# A nanobody against a PilZ domain-containing protein

On this PilZ domain-containing protein, the nanobody covered a patch of short strand segments and neighbouring loops, where charged side chains lay beside hydrophobic ones and exposed backbone. All structures and binding outcomes here were computed, and none was measured.

Target sequence: MSDNRREFFRVSFVRAITGKVGLSEKEEVLVDISSLSAGGLVFEAYLDFALYEQVICSFELLGEPFQLEGKIIRKVAKEHNFEYAVQFNAGQRSVSKLFQQLNTYQIRKRKSVLND

Starting nanobody, numbered sequentially along the chain and not by an antibody scheme: EVQLVESGGRLVRTGGSLRLSCAASGFTFSDYTMGWFRQAPGKEREVVAAIIIDTDTTWHADSVKGRFTISRDNAKNTVYLQMNSLKPEDTAVYYCAASNGFILKRSNVDYWGQGTQVTVSS

Predicted complex (target, then binder):
């Protein structure tokens, strides 16, 4: 069953981008972000976050910094760490810029594969 | 050319101590997360400890927490694993690893060392 709802497209990174996730700006841990959309992200971390926790996600894409608030909506235990999905809170000003940067990233990624 | 050269593995008795070293070259040391995996006979390689070189942020697997300590020396581009209170179940080949992600796991390792054998006798 495929989900074709009108949501943000998702970029999956071949090499995860690094970032920070925490309950506050003072209590952030270092994470690896494996996929990103304007609506959310997937990250891996050693720290055990609770499902449905509100978090602040900080990362850069194409040199542009982003800080977005969201809620952990999925948690999967891995062999040595955890994988989490975050749904971003509605109404955040930087979402349109994030969408723009994701489009640019996807275009550059496609060109790199074709030209390499 | 990237090289990770482990040293220090040997036979020690239960309760003993040992320090492993991994000298790194061929990449910008501070851009990487480094750490140690181990592989016991018949088992998969498992992460033991990791250190984000730039921030000196460390992580240790529960099975070694309180006994092993990862550290680095930026002047020597070298990562260490201090192993105390060794047990027979610590017997394994220990591999140095480097990744440009923050979370060190088998699938994201960019560079592996050749391994150094640690044997802990009763």
């Amino acid at each position: 069953m495929s989900d074709n709802r009108r949501e943000f497209f998702r970029v999956s990174f071949v090499r995860a981008i690094t970032g920070k996730v925490g309950l506050s700006e003072k209590e952030e841990v270092l994470v690896d972000i494996s996929s990103l959309s304007a609506g959310g992200l997937v990250f891996e971390a050693y720290l055990d976050f609770a499902l449905y926790e509100q978090v602040i996600c900080s990362f850069e894409l194409l040199g542009e910094p982003f800080q977005l608030e969201g809620k952990i909506i999925r948690k999967v235990a891995k062999e040595h760490n955890f994988e989490y999905a975050v749904q971003f809170n509605a109404g955040q000003r930087s979402v349109s810029k994030l969408f723009q940067q994701l489009n640019t990233y996807q275009i550059r990624k496609r060109k790199s594969v074709l030209n390499d | 050319e990237v090289q990770l050269v482990e040293s220090g593995g040997r036979l020690v008795r239960t309760g003993g101590s040992l320090r492993l070293s991994c000298a790194a070259s061929g990449f910008t040391f501070s851009d990487y997360t480094m750490g140690w995996f181990r592989q016991a006979p018949g088992k998969e390689r498992e992460v033991v400890a990791a250190i984000i070189i730039d921030t000196d942020t460390t992580w240790h697997a529960d099975s070694v927490k309180g006994r092993f300590t990862i550290s680095r020396d930026n002047a020597k581009n070298t990562v260490y694993l201090q192993m105390n209170s060794l047990k027979p179940e610590d017997t394994a080949v220990y591999y140095c690893a480097a990744s440009n992600g923050f979370i060190l796991k088998r699938s994201n390792v960019d560079y592996w060392g050749q391994g150094t054998q640690v044997t802990v006798s009763s």

The binder's third complementarity-determining loop, CDR3, made most of the contacts, reaching from target Arg15 across Leu30 and Asp32 to Glu44 and Tyr46. CDR2 lay against target Leu30 and Tyr46, and the framework against target His80.

## CDR2 and the centre of CDR3

Round 1 made W59Q+F102V. In CDR2, Trp59 had rested on target Tyr46, while Phe102 in CDR3 had covered target Thr18 and Leu30, its backbone hydrogen-bonded to Asp32. In this binder, the pair boosted predicted binding and was carried forward.

Gln59 stayed on target Tyr46 and reached His80, hydrogen-bonding to its backbone. Val102 kept the backbone bond and lay along target Leu30, Val31 and Asp32, while binder Ile52 shifted from target Leu30 to Tyr46. A compact, β-branched valine may suit pairing with a strand, but the credit could not be divided between the edits.

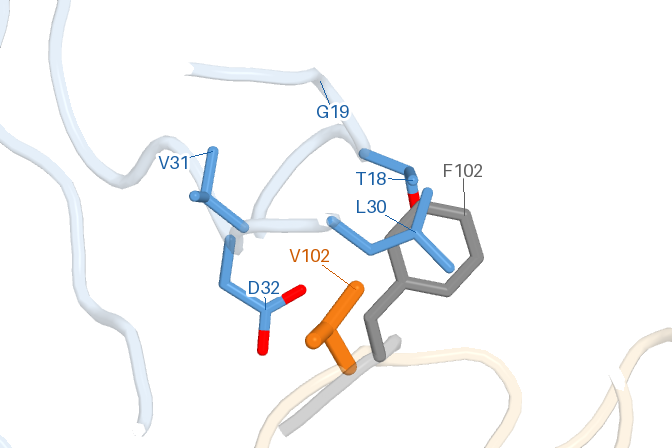
F102V, with the old side chain in gray, the new one in orange, and target Thr18, Leu30, Val31 and Asp32 in blue. Each close-up shows one of several predicted models, with close polar atoms joined by dashes; some don't hold up in repeat predictions, and the text doesn't count them.

Round 2 tried V102Y, replacing the valine that lay along target Leu30, Val31 and Asp32. The edit was a large loss for predicted binding, and the binder could not be placed reliably. Tyrosine may have been too bulky beside the strand, although phenylalanine had fitted in the starting design, so the hydroxyl may also have mattered.

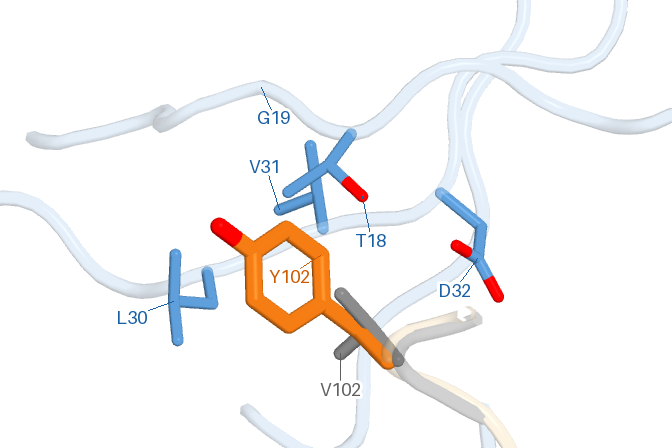
V102Y overlaid on the earlier pose, with target Thr18, Leu30, Val31 and Asp32.

In round 3, I52W changed the CDR2 isoleucine that touched target Tyr46. The computed result was a steep regression from the best design so far. No dependable model of the complex emerged, perhaps because a broad, rigid indole could not fit where the smaller side chain had.

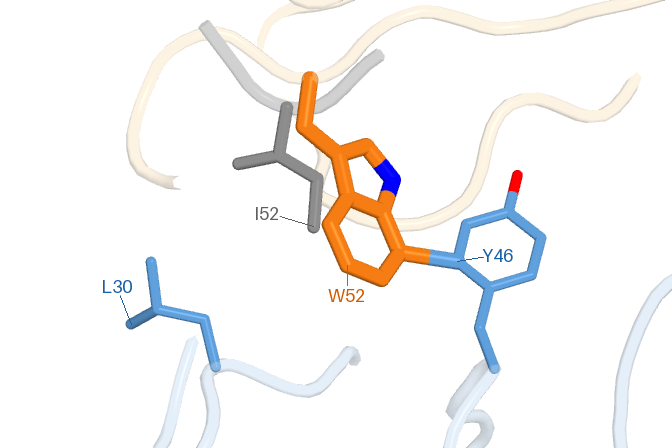
I52W beside target Leu30 and Tyr46.

## CDR3 from target Arg15 to Tyr46

Round 4 introduced S99M at a CDR3 serine that only grazed target Arg15. Due to this edit, the modelled interaction was severely undermined, leaving the binding geometry uncertain. So faint a contact hardly explained the loss, but the loop may have needed a small residue here to keep its shape.

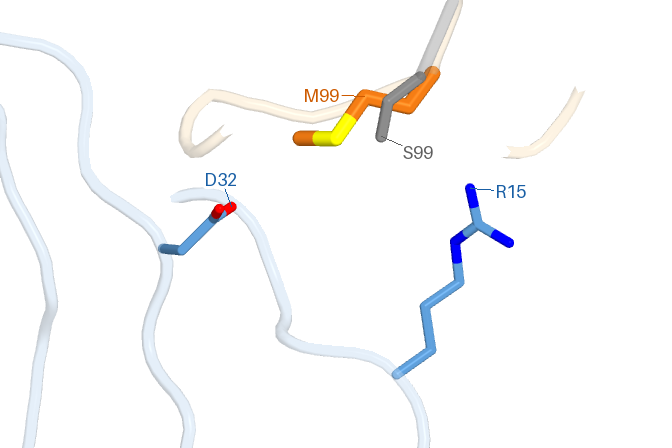
S99M superimposed on the earlier pose, near target Arg15 and Asp32.

Round 5 combined I103W+K105H. Ile103 had nestled among target Glu44, Ala45, Tyr46 and Asn81, with a backbone hydrogen bond to Asp32, and Lys105 had formed a salt bridge with target Glu44. Carrying both edits, the binder was expected to attach far less firmly, and it had no convincing placement. Crowding by tryptophan, loss of charge with a mostly neutral histidine, or both could have been responsible.

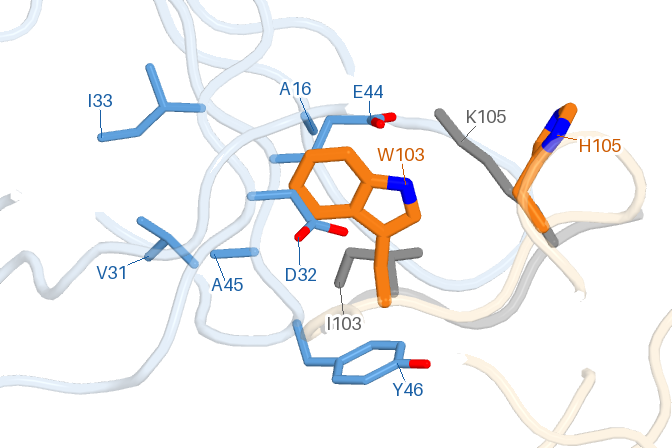
I103W+K105H on the earlier pose, among target Asp32, Glu44, Ala45 and Tyr46.

Round 6 tested G101Y, where the binder's glycine lightly brushed target Arg15 and Asp32. On this prediction, the edit would make binding much weaker. The arrangement of the complex became unclear, possibly because a stiff aromatic ring was hard to accommodate near those charged residues.

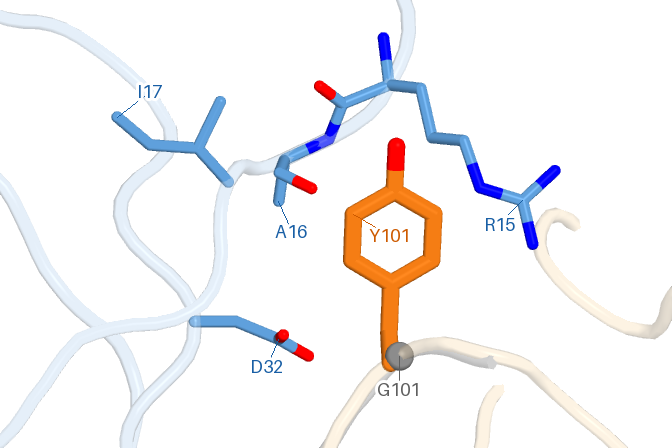
G101Y laid over the earlier pose, with target Arg15, Ala16, Ile17 and Asp32.

Round 7 made N100S. Asn100 had hydrogen-bonded to target Arg15 at the start, but in the best design so far it only skimmed Arg15 and Thr18. In this binder, N100S boosted predicted binding and was kept. Ser100 formed a hydrogen bond to target Arg15, suggesting that the shorter side chain put its oxygen in a better place to meet the arginine.

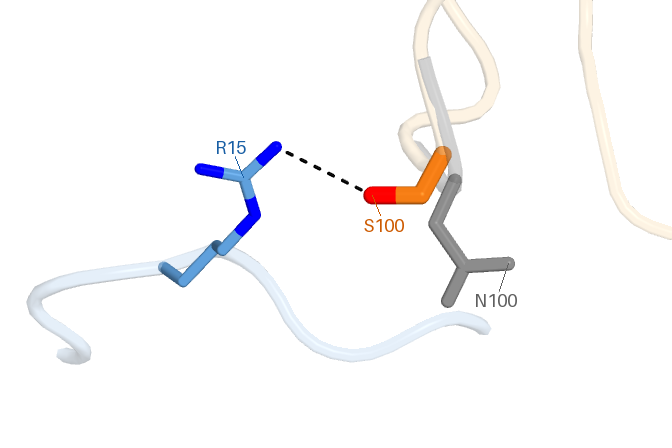
N100S next to target Arg15.

Round 8 brought G101R to a glycine that now had only a glancing contact with target Asp32. The edit was a gain for modelled binding and joined the best design so far. Arg101 lay against target Arg15 and Ala16 and hydrogen-bonded to the Ala16 backbone. These contacts apparently outweighed the repulsion between neighbouring arginines. Unlike tyrosine, arginine has a flexible stem that can follow a surface and deliver hydrogen-bond donors at its tip.

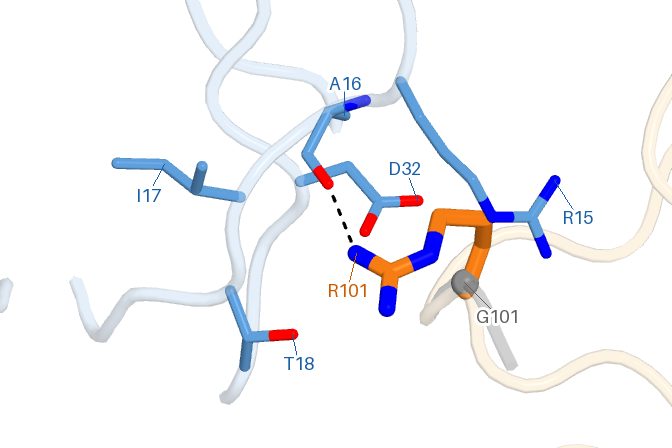
G101R with target Arg15, Ala16, Ile17, Thr18 and Asp32.

Round 9 applied S100R+R101E, replacing both the serine bonded to target Arg15 and the arginine resting on target Arg15 and Ala16. The prediction was a major regression from the best design so far, with no trustworthy bound structure. Glutamate might have seemed a natural partner for target Arg15, but any attraction probably failed to make up for lost hydrogen bonds or the bulky positive residue at binder position 100.

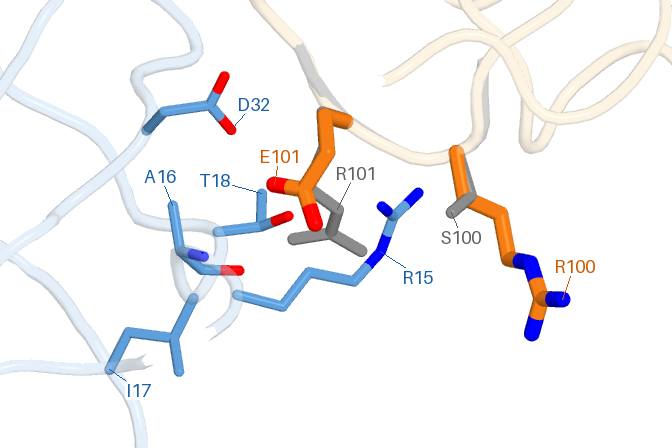
S100R+R101E overlaid on the earlier pose, near target Arg15, Ala16 and Asp32.

## The salt bridges and the loop between them

Round 10 tried K105T at the lysine paired with target Glu44. Due to this edit, the predicted interaction was undermined. Thr105 made no salt bridge and merely brushed target His80. Short and neutral, it presumably lacked both the reach and the charge to engage the carboxylate.

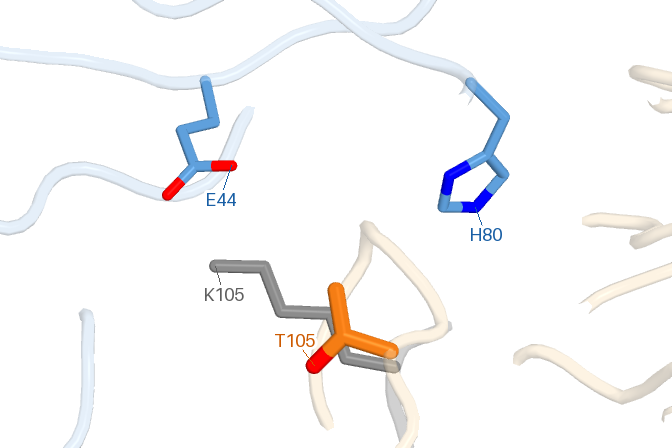
K105T with target Glu44 and His80.

Round 11 made R101H+D110L. Arg101 had contacted target Arg15 and Ala16, while Asp110, late in CDR3, had formed a salt bridge with that same Arg15. Carrying these edits, the binder was predicted to hold on far less firmly. His101 touched target Arg15, Ala16 and Asp32 without the hydrogen bond to the backbone, and Leu110 found no lasting contact. Either missing polar interaction could have contributed.

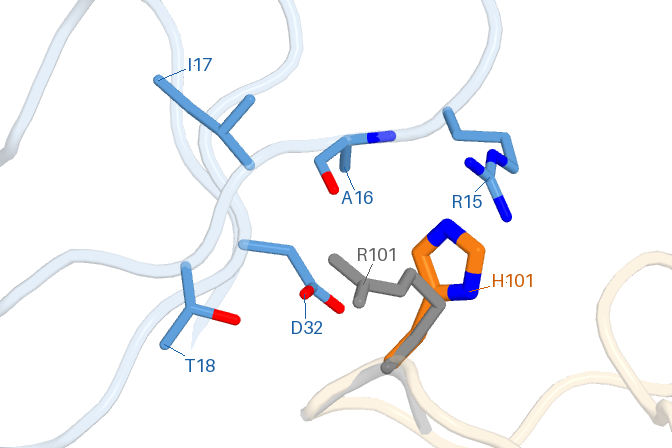
R101H beside target Arg15, Ala16 and Asp32.

In round 12, L104E replaced a CDR3 leucine whose backbone hydrogen-bonded to target Tyr46 and His80. On this prediction, binding would be much weaker, and the binder found no well-defined position. Glutamate offers the same backbone groups, so the side chain was the likely cause, perhaps by disturbing the loop or bringing negative charge near target Glu44.

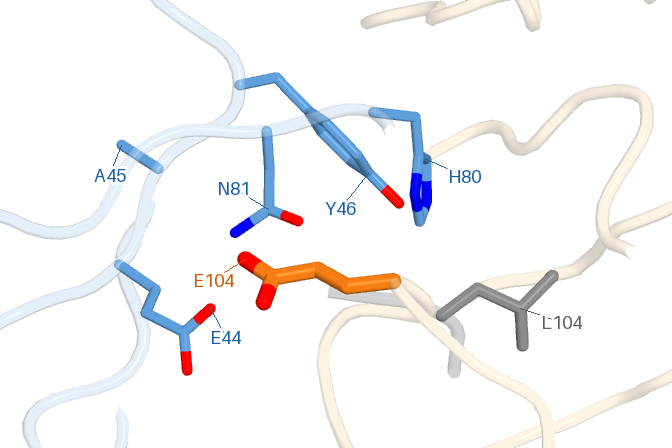
L104E set on the earlier pose, with target Glu44, Tyr46, His80 and Asn81.

Round 13 paired R101N+N108S. Arg101 had lain on target Arg15 and bonded to the Ala16 backbone, whereas Asn108 in CDR3 had scarcely reached target Arg15. In this binder, the pair sharply reduced predicted binding and left the complex unresolved. Asparagine was plausibly too short to stand in for arginine, though an effect of N108S could not be excluded.

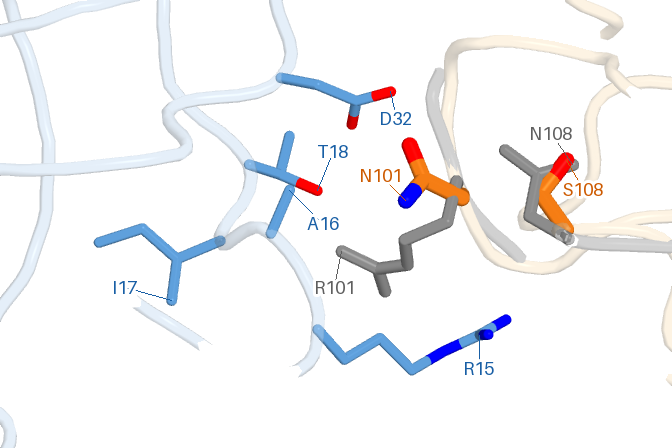
R101N+N108S superimposed on the earlier pose, near target Arg15, Ala16 and Asp32.

Round 14 tested V102A, trimming the valine on target Leu30, Val31 and Asp32. This was a large loss for computed binding. Ala102 retained the backbone hydrogen bond and still touched target Leu30 and Val31, but no longer packed against Asp32. The contacts changed little for so large an effect; valine may have filled the space better and favored an extended backbone.

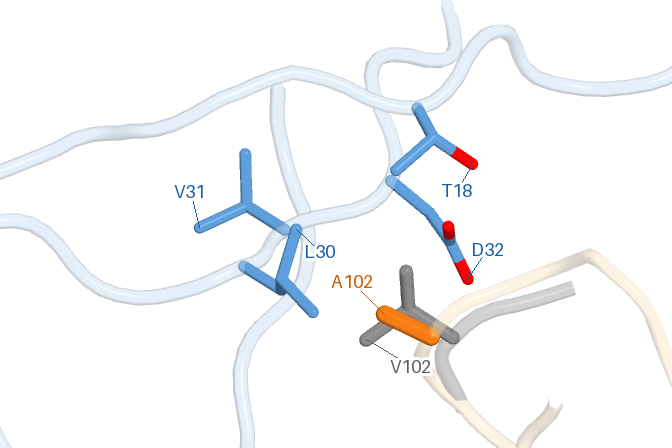
V102A against target Thr18, Leu30, Val31 and Asp32.

## CDR2 and the contact at target Ala16

Round 15 introduced Q59Y at the glutamine lying on target Tyr46 and His80, by then without its earlier hydrogen bond. The prediction showed essentially no change from the best design so far, so Gln59 stayed. Tyr59 touched the same residues and hydrogen-bonded to target His80, while binder Arg101 gained a salt bridge with target Asp32. The added contacts brought no clear benefit, for reasons the structure did not reveal.

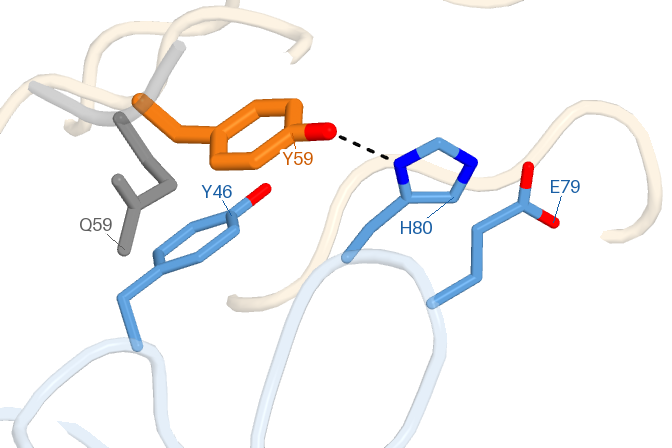
Q59Y with target Tyr46, Glu79 and His80.

Round 16 made T55I+R101K. Thr55 in CDR2 had been in marginal contact with target Leu30, and Arg101 had engaged target Arg15 and Ala16. Due to the two edits, the modelled interaction was badly undermined, with no credible placement of the binder. Lysine preserves charge but lacks arginine's flat, hydrogen-bonding guanidinium group. That may have mattered, as may the loss of the threonine hydroxyl.

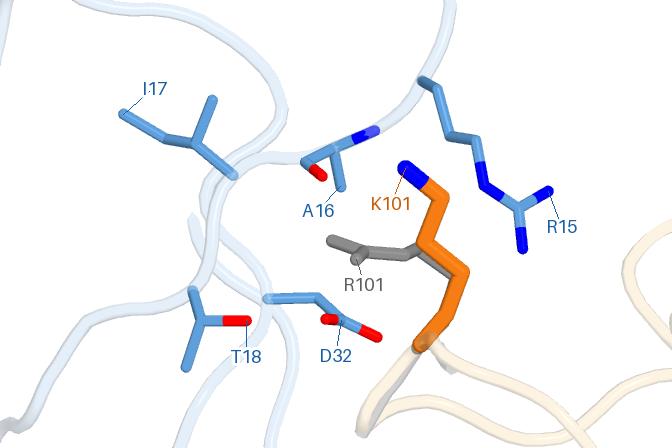
R101K laid over the earlier pose, beside target Arg15, Ala16 and Asp32.

Round 17 restored two starting residues with Q59W+R101G, replacing the glutamine on target Tyr46 and His80 and the arginine on target Arg15 and Ala16. Carrying them, the binder was expected to attach less firmly. Trp59 kept the packing and hydrogen-bonded to the target His80 backbone, whereas Gly101 only grazed target Asp32. Given round 8, removal of the arginine was the likelier cause.

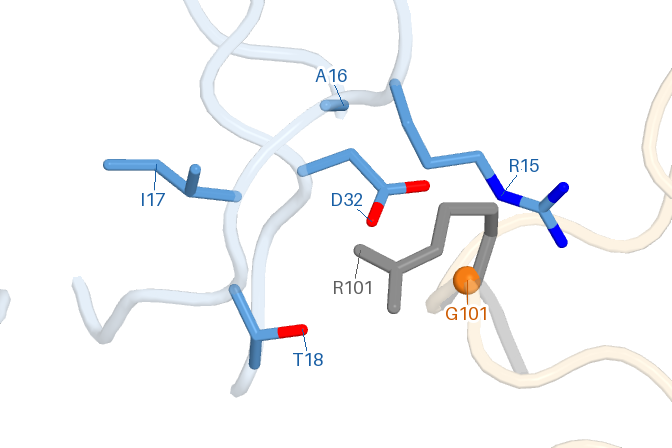
R101G with target Arg15, Ala16, Ile17, Thr18 and Asp32.

## The middle and base of CDR3

Round 18 tried I103Y at the isoleucine that sat among target Glu44, Ala45, Tyr46 and Asn81 and bonded through its backbone to Asp32. On this prediction, the edit would make binding far weaker. No reliable complex was obtained. Consistent with the tryptophan variant in round 5, this suggested a niche too tight for a large aromatic ring.

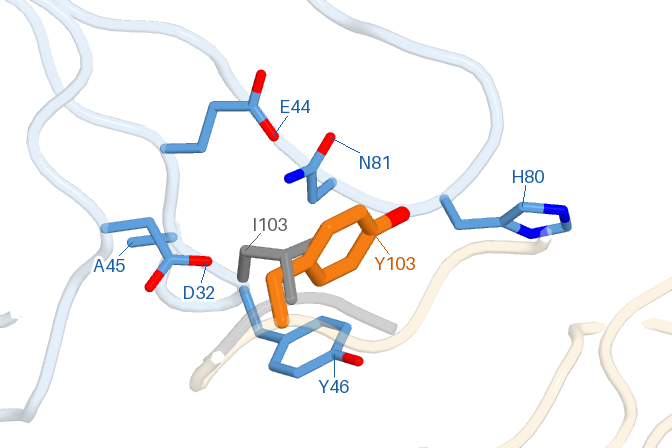
I103Y on the earlier pose, among target Asp32, Glu44, Ala45, Tyr46 and Asn81.

Round 19 made S99E, at the serine just within reach of target Arg15. In this binder, the edit greatly reduced predicted binding, and the binder's position became uncertain. A nearby opposite charge was evidently not enough. Since neutral methionine had fared similarly, size seemed a better explanation than charge.

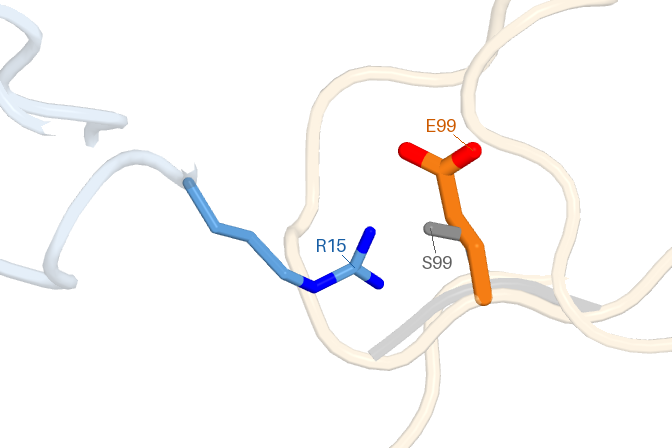
S99E overlaid on the earlier pose, next to target Arg15.

## The interface as a whole

The best design overall came from round 8 and carried W59Q+N100S+G101R+F102V. Its predicted binding ranked far above that of the starting design, and its interface was modelled with moderate confidence.

Final sequence: EVQLVESGGRLVRTGGSLRLSCAASGFTFSDYTMGWFRQAPGKEREVVAAIIIDTDTTQHADSVKGRFTISRDNAKNTVYLQMNSLKPEDTAVYYCAASSRVILKRSNVDYWGQGTQVTVSS

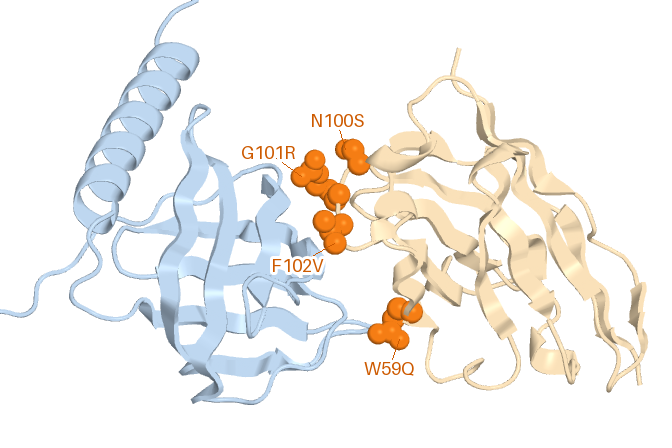
The whole final complex, with the target in pale blue, the binder in pale orange and the side chains that differ from the start as orange spheres.

The predictions favored a binder whose CDR3 backbone bonded directly to the target, with positions 102 and 103 meeting target Asp32 and position 104 meeting target Tyr46 and His80. Medium-sized aliphatic side chains suited this core: valine at 102, isoleucine at 103 and leucine at 104.

On either side, they favored specific polar partners. Target Arg15 was best served by a small hydrogen-bonding serine at binder position 100, alongside an arginine at 101 that reached the target Ala16 backbone. Binder Asp110 supplied a salt bridge to target Arg15, though its contribution was never isolated, and target Glu44 was best met by a long, positive side chain at binder position 105. In CDR2, isoleucine at 52 suited target Tyr46, while position 59 accepted glutamine or tyrosine about equally.

The predictions argued against tryptophan at binder position 52, tyrosine at 101, 102 or 103, long side chains at 99, and shrinking 102 to alanine. They also gave no support to placing glutamate at 99, 101 or 104. Around target Arg15 especially, they favored fit and hydrogen-bond geometry over simply adding an opposite charge.